Student: The target is UDP-4-amino-4,6-dideoxy-N-acetyl-beta-L-altrosamine N-acetyltransferase from an unclassified Sulfurimonas, possibly just one domain: MTNIKLLNFTELSYELTLMVLSWRNHEKVRKYMLSQDEISLKNHLDFIEYLKTTKEKLYFLVEQNDDFIGVIDFYNFKNSSCEFGLYANPEIKLAGIGKILIESSIEYAFDILKLSSLKLEVFADNEKALGLYKSFNFKEYAQKKIDEKTLILMELNNKEKRNEDS

The starting design is a 69-residue minibinder: MKKSIPELMEELEKLMAKMKALVEKRGDPADKRKYERYYKTMNTPLLKRNKKLIEQLIEIVKDKIKELQ

Predicted starting complex, target first:
Amino acid sequence: MTNIKLLNFTELSYELTLMVLSWRNHEKVRKYMLSQDEISLKNHLDFIEYLKTTKEKLYFLVEQNDDFIGVIDFYNFKNSSCEFGLYANPEIKLAGIGKILIESSIEYAFDILKLSSLKLEVFADNEKALGLYKSFNFKEYAQKKIDEKTLILMELNNKEKRNEDS
Amino acid sequence: MKKSIPELMEELEKLMAKMKALVEKRGDPADKRKYERYYKTMNTPLLKRNKKLIEQLIEIVKDKIKELQ
Repeated sequence: MTNIKLLNFTELSYELTLMVLSWRNHEKVRKYMLSQDEISLKNHLDFIEYLKTTKEKLYFLVEQNDDFIGVIDFYNFKNSSCEFGLYANPEIKLAGIGKILIESSIEYAFDILKLSSLKLEVFADNEKALGLYKSFNFKEYAQKKIDEKTLILMELNNKEKRNEDS
Repeated sequence: MKKSIPELMEELEKLMAKMKALVEKRGDPADKRKYERYYKTMNTPLLKRNKKLIEQLIEIVKDKIKELQ
């Protein structure tokens, strides 16, 4: 059985803190982020301090069988729903990382946080991620433009729960 | 740039020593905690191998020294 662990950003060692920053700033990762600018070391350290006091965002380093495979994060909690993001470790050659990260996000959102739905935003030109989200039954519900790029908004409903506010 | 990793680490070590002296003179616990965080960050293997991170920590420490003077 695959062993998946979620390591909260607020409890990372200094080495792991720098590791996730290096992943986030990798060109393969930055290309598909809402903010494509590099995150400075200062802003990253300040952000982790912010995470220690907020309830509005959750960030986890994901470990599978002693491999650090990526990051998942949750934000914009509202109406028994939240948005999530993720990025894979750009420096390892493991198949299926994206699938594992999405599965972990869904499991955490539905089984741990007990949410009714999970939402995401993905650039339309990120065809690999878009196709993967569709394979998990995420459904597009809107689009918006940011600077000349199209952002597709998608949602997955928790089959064991109904959205109480809709 | 032109500086090697050993040269950048030497520069960082000198700046950290200067920051330490200023923090100890002023005695603000918040600044002491920031010093300790930067010191532990500079001693990570990943930072010592990453020229860009070393340069960024140098700038963080330089800015803090200006603030403390």

Where do they meet?

Tutor: The binder rests against the target's helical residues Y14, E15, L18, M19, L41, K42 and E49, and its loop residue E38. All structures and binding changes here are computed predictions, not measurements. Each trial is compared with the reference, the best design so far.

Student: What happens with the binder swaps L53V/L57Y?

Tutor: In helix 4, L53 touches target L18 and L57 touches target L41. The predicted effect is strongly negative, with no reliable binding pose. Valine may be too short or tyrosine too bulky.

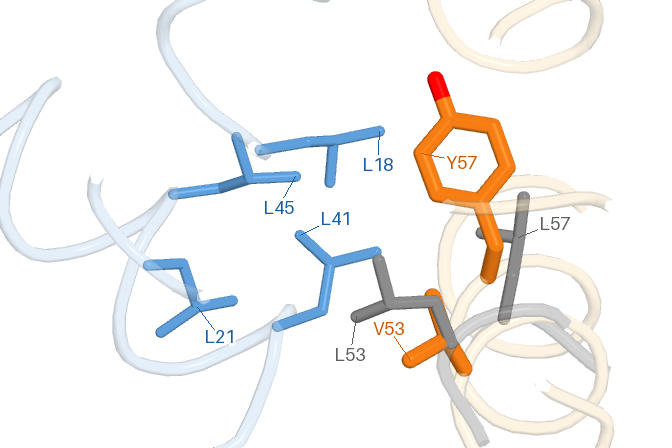
L53V/L57Y near target L18, L21, L41 and L45, with old side chains gray, new ones orange and target residues blue. These views use one predicted model apiece and draw its polar contacts as dashes; the discussion ignores those that don't recur across predictions.

Student: And T44S?

Tutor: This loop threonine nestles against target Y14, E15 and L18. The swap has a large negative predicted effect, and the binder's placement becomes uncertain. Serine lacks only a methyl group, which suggests that this group supplies important packing.

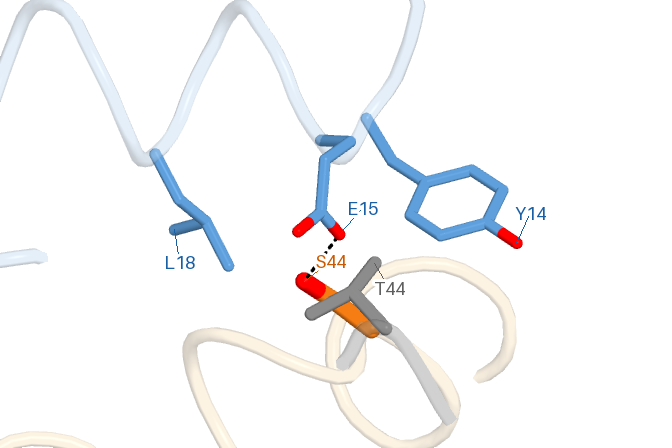
T44S beside target Y14, E15 and L18.

Student: What about P45L/L46R?

Tutor: Both helix 3 residues touch target E15. L46 also hydrogen-bonds to it through the backbone and contacts target L18 and M19. The prediction is sharply negative, without a dependable pose. Arginine may suit that greasy patch poorly, though losing proline could also matter.

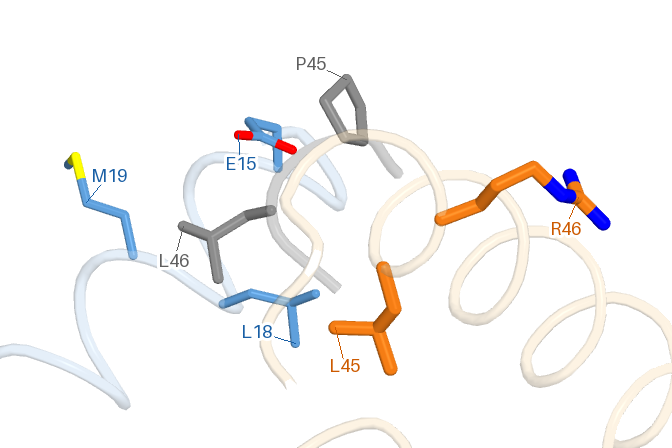
P45L/L46R laid onto the reference pose, with target E15, L18 and M19.

Student: How does K40R/L47M fare?

Tutor: K40 in helix 2 lies against target Y14, and L47 in helix 3 against target L18. The predicted effect is negative. Both replacements keep those partners, but binder L46 stops packing against target E15, and binder L53 leaves L18. Perhaps the interface shifts a little.

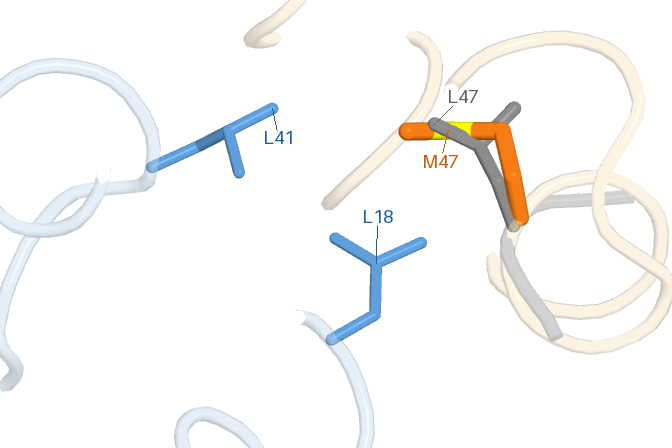
L47M near target L18 and L41.

Student: What does Q56H/L57S do?

Tutor: Both helix 4 residues contact target L41, and Q56 hydrogen-bonds to its backbone. The effect is predicted to be strongly negative, and no convincing complex emerges. Losing either glutamine's bond or leucine's nonpolar bulk could be responsible.

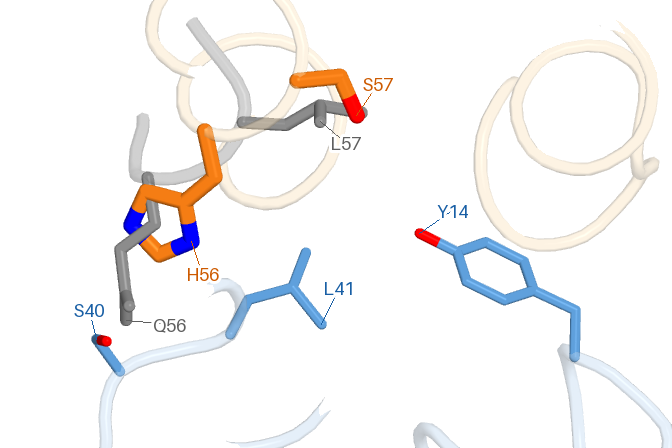
Q56H/L57S with target Y14, S40 and L41.

Student: And L46I?

Tutor: L46 lies against target E15, L18 and M19, with its backbone bond to E15. Here the predicted effect is positive, and this becomes the reference. Isoleucine keeps all those contacts, while binder L53 loses target L18. Its branching may fit better, but the contacts alone don't explain the gain.

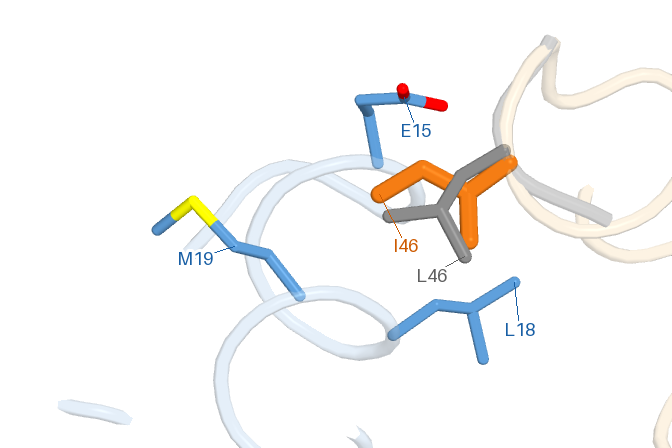
L46I against target E15, L18 and M19.

Student: What about I46Y/L47E?

Tutor: I46 covers that same patch, while L47 only grazes target L18. A large negative effect is predicted, leaving the pose unresolved. Tyrosine might crowd the patch, or glutamate might put a charge against nonpolar surface.

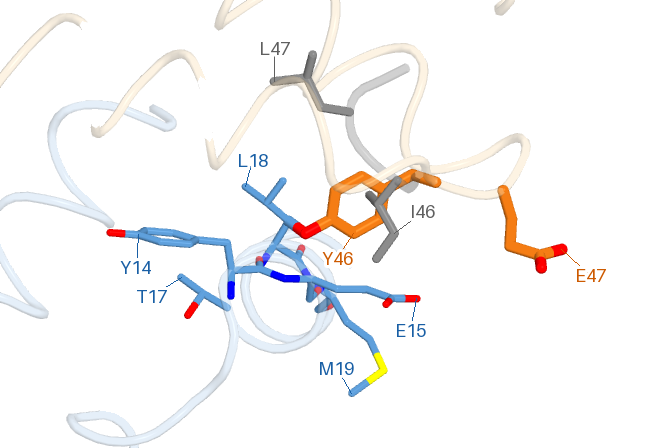
I46Y/L47E with target Y14, E15, T17, L18 and M19.

Student: How does E13K/R37K/P45E do?

Tutor: E13 in helix 1 has no lasting target contact. R37 in helix 2 touches target Y14 and E49, forming a salt bridge with the latter, and P45 touches target E15. The predicted effect is positive, so all three swaps enter the reference. K13 still has no steady partner, K37 keeps only Y14, and E45 makes a backbone hydrogen bond to E15. Replacing proline frees a backbone NH, a plausible benefit, although no swap is isolated.

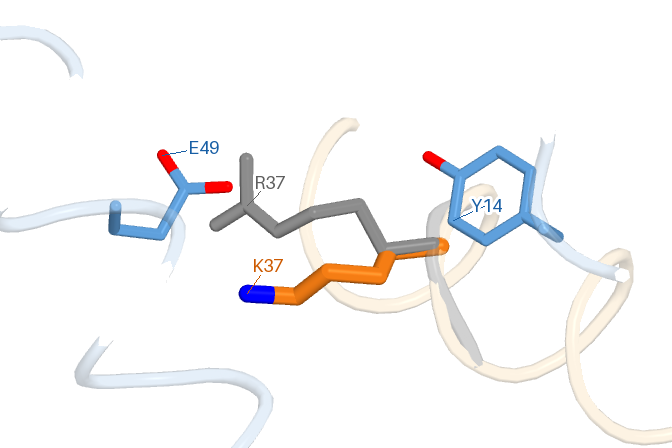
R37K beside target Y14 and E49.

Student: And T44E/I46M/I60F?

Tutor: T44 and I46 together cover target Y14, E15, L18 and M19, while I60 in helix 4 meets target L41 and K42. The prediction is heavily negative, with no trustworthy pose. Each swap replaces a compact, branched side chain with a longer one, so any could disturb the fit.

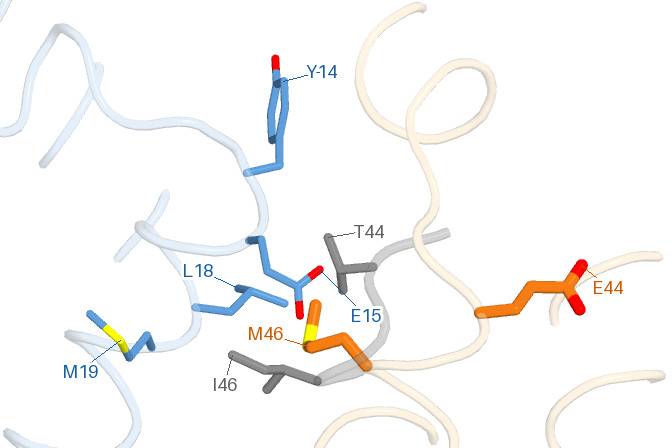
T44E/I46M laid onto the reference pose, with target Y14, E15, L18 and M19.

Student: What comes of T44S/Q56E?

Tutor: T44 sits against target Y14, E15 and L18, and Q56 bonds to the backbone of target L41. The predicted effect is strongly negative, and the binder has no clear placement. T44S alone did likewise earlier, so this says little about Q56E.

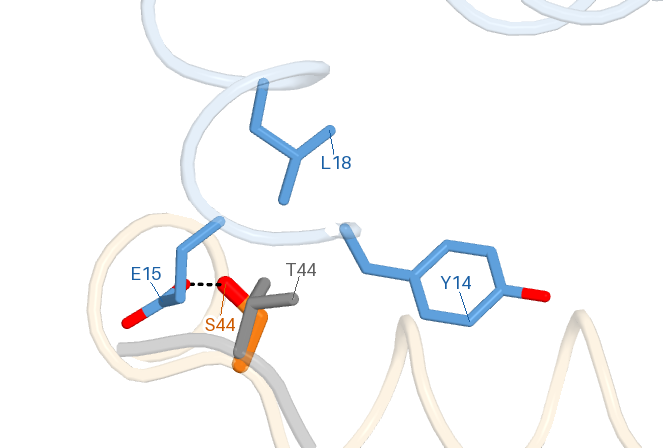
T44S with target Y14, E15 and L18.

Student: What about E45N?

Tutor: E45 makes the backbone bond to target E15. The predicted effect is about neutral, and the reference keeps glutamate. Asparagine makes the same bond, suggesting that the backbone matters more here than the charge.

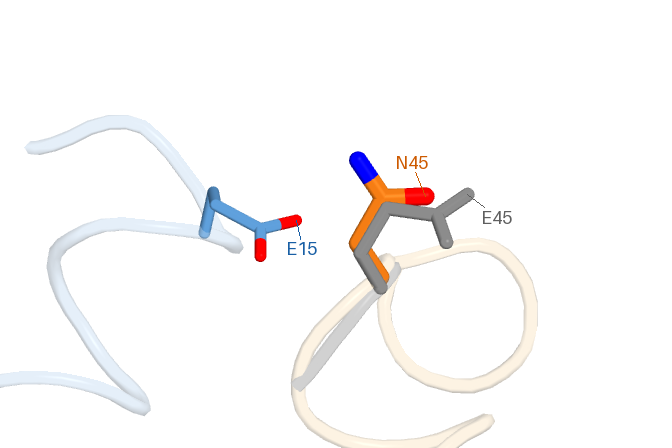
E45N beside target E15.

Student: And E45K/L47F/K52R?

Tutor: E45 bonds to target E15, L47 touches target L18, and K52 in helix 4 forms a salt bridge with target E38. Together the swaps have a large negative predicted effect and yield no credible pose. Phenylalanine may be too bulky beside L18, but the other swaps could contribute.

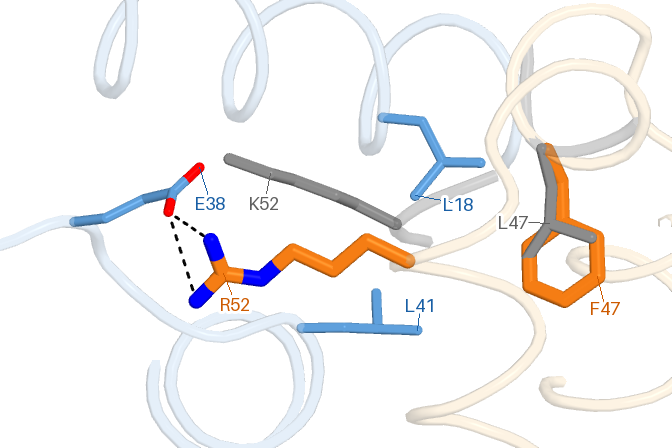
L47F/K52R near target L18, E38 and L41.

Student: How does K40E/T41I fare?

Tutor: In helix 2, K40 contacts target Y14 and T41 contacts target L18. The prediction is positive, and both swaps join the reference. E40 stays on Y14, while I41 now lies against target Y14 and L45. A nonpolar side chain bridging those two may help, though the charge reversal could too.

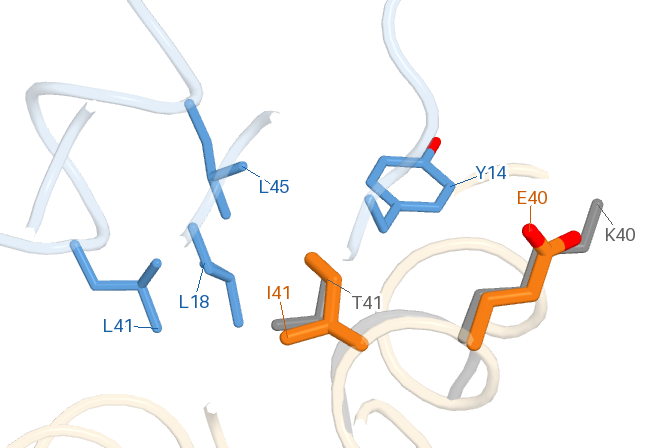
K40E/T41I with target Y14, L18, L41 and L45.

Student: What does S4T/P6A do?

Tutor: Neither S4, in a loop, nor P6, in helix 1, consistently touches the target. Predicted binding is essentially unchanged, and the reference stands. The replacements form no steady contacts either, which probably explains it.

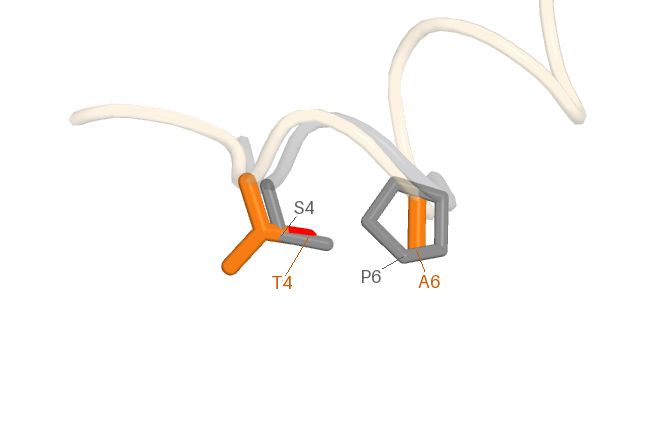
S4T/P6A, with no target residue near enough to draw.

Student: And I41V?

Tutor: I41 spans target Y14 and L45. The predicted effect is roughly neutral, so isoleucine stays. Valine reaches both partners, suggesting that the smaller branched side chain suffices.

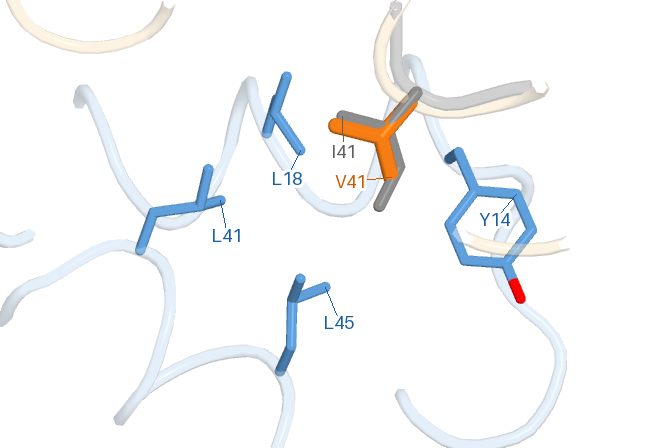
I41V near target Y14, L18, L41 and L45.

Student: What about K37R/Q56A?

Tutor: In the current reference, K37 touches target Y14 and L45 and forms a salt bridge with target E49. Q56 packs against target L41 and bonds to its backbone. This comes out negative in the prediction. R37 keeps Y14 and the bridge but loses L45. A56 touches L41 without the bond, and binder L57 loses L41. Any of these losses could contribute.

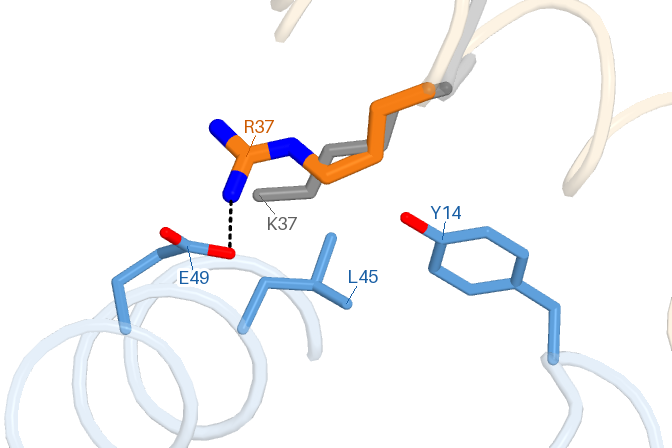
K37R beside target Y14, L45 and E49.

Student: And T44H/I46F/L47W?

Tutor: All three original residues touch target L18, with T44 also on Y14 and E15, and I46 on E15 and M19. The predicted effect is strongly negative, with no reliable pose. Three rings probably overcrowd this patch.

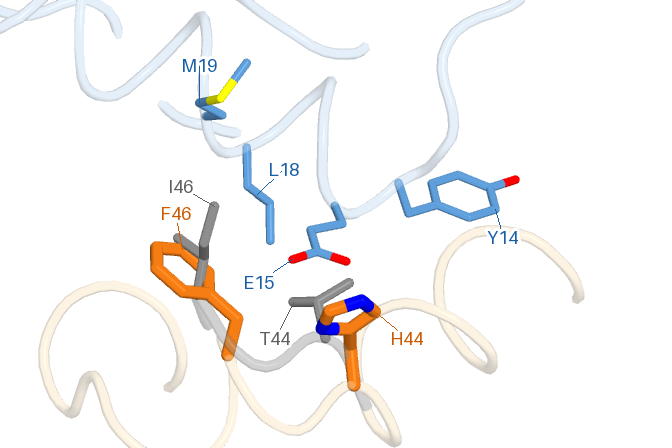
T44H/I46F with target Y14, E15, L18 and M19.

Student: Which design is best overall?

Tutor: The one carrying E13K/R37K/K40E/T41I/P45E/L46I. Its modelled interface is confident, and the predicted effect relative to the start is strongly positive. Its sequence is: MKKSIPELMEELKKLMAKMKALVEKRGDPADKRKYEKYYEIMNTEILKRNKKLIEQLIEIVKDKIKELQ

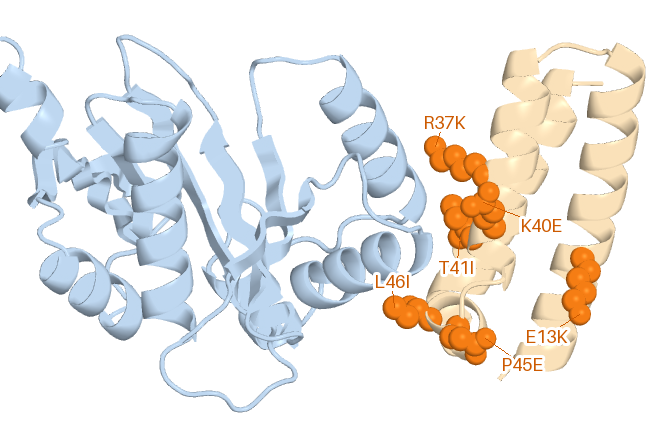
The final complex, with the target pale blue, the binder pale orange and side chains that differ from the start as orange spheres.

Student: So what does this target want from a binder?

Tutor: The predictions favor compact side chains against target Y14, E15, L18 and M19: threonine at binder position 44, isoleucine at 46 and leucine at 47. Single swaps support the first two, while the third is inferred from combined swaps. At binder 45, glutamate and asparagine both offer a backbone bond to E15. At binder 41, either isoleucine or valine spans target Y14 and L45.

Around that core, the favored design has K37 and K52 pairing with target E49 and E38, and E40 resting on target Y14. Binder Q56 bonds to the backbone of target L41, while nonpolar L57 and I60 pack against that residue.

The predictions argue most clearly against serine at binder 44. They also disfavor combinations that put rings or charges at 44, 46 or 47, or that replace Q56, L57 or I60, although the individual swaps in those combinations cannot be separated.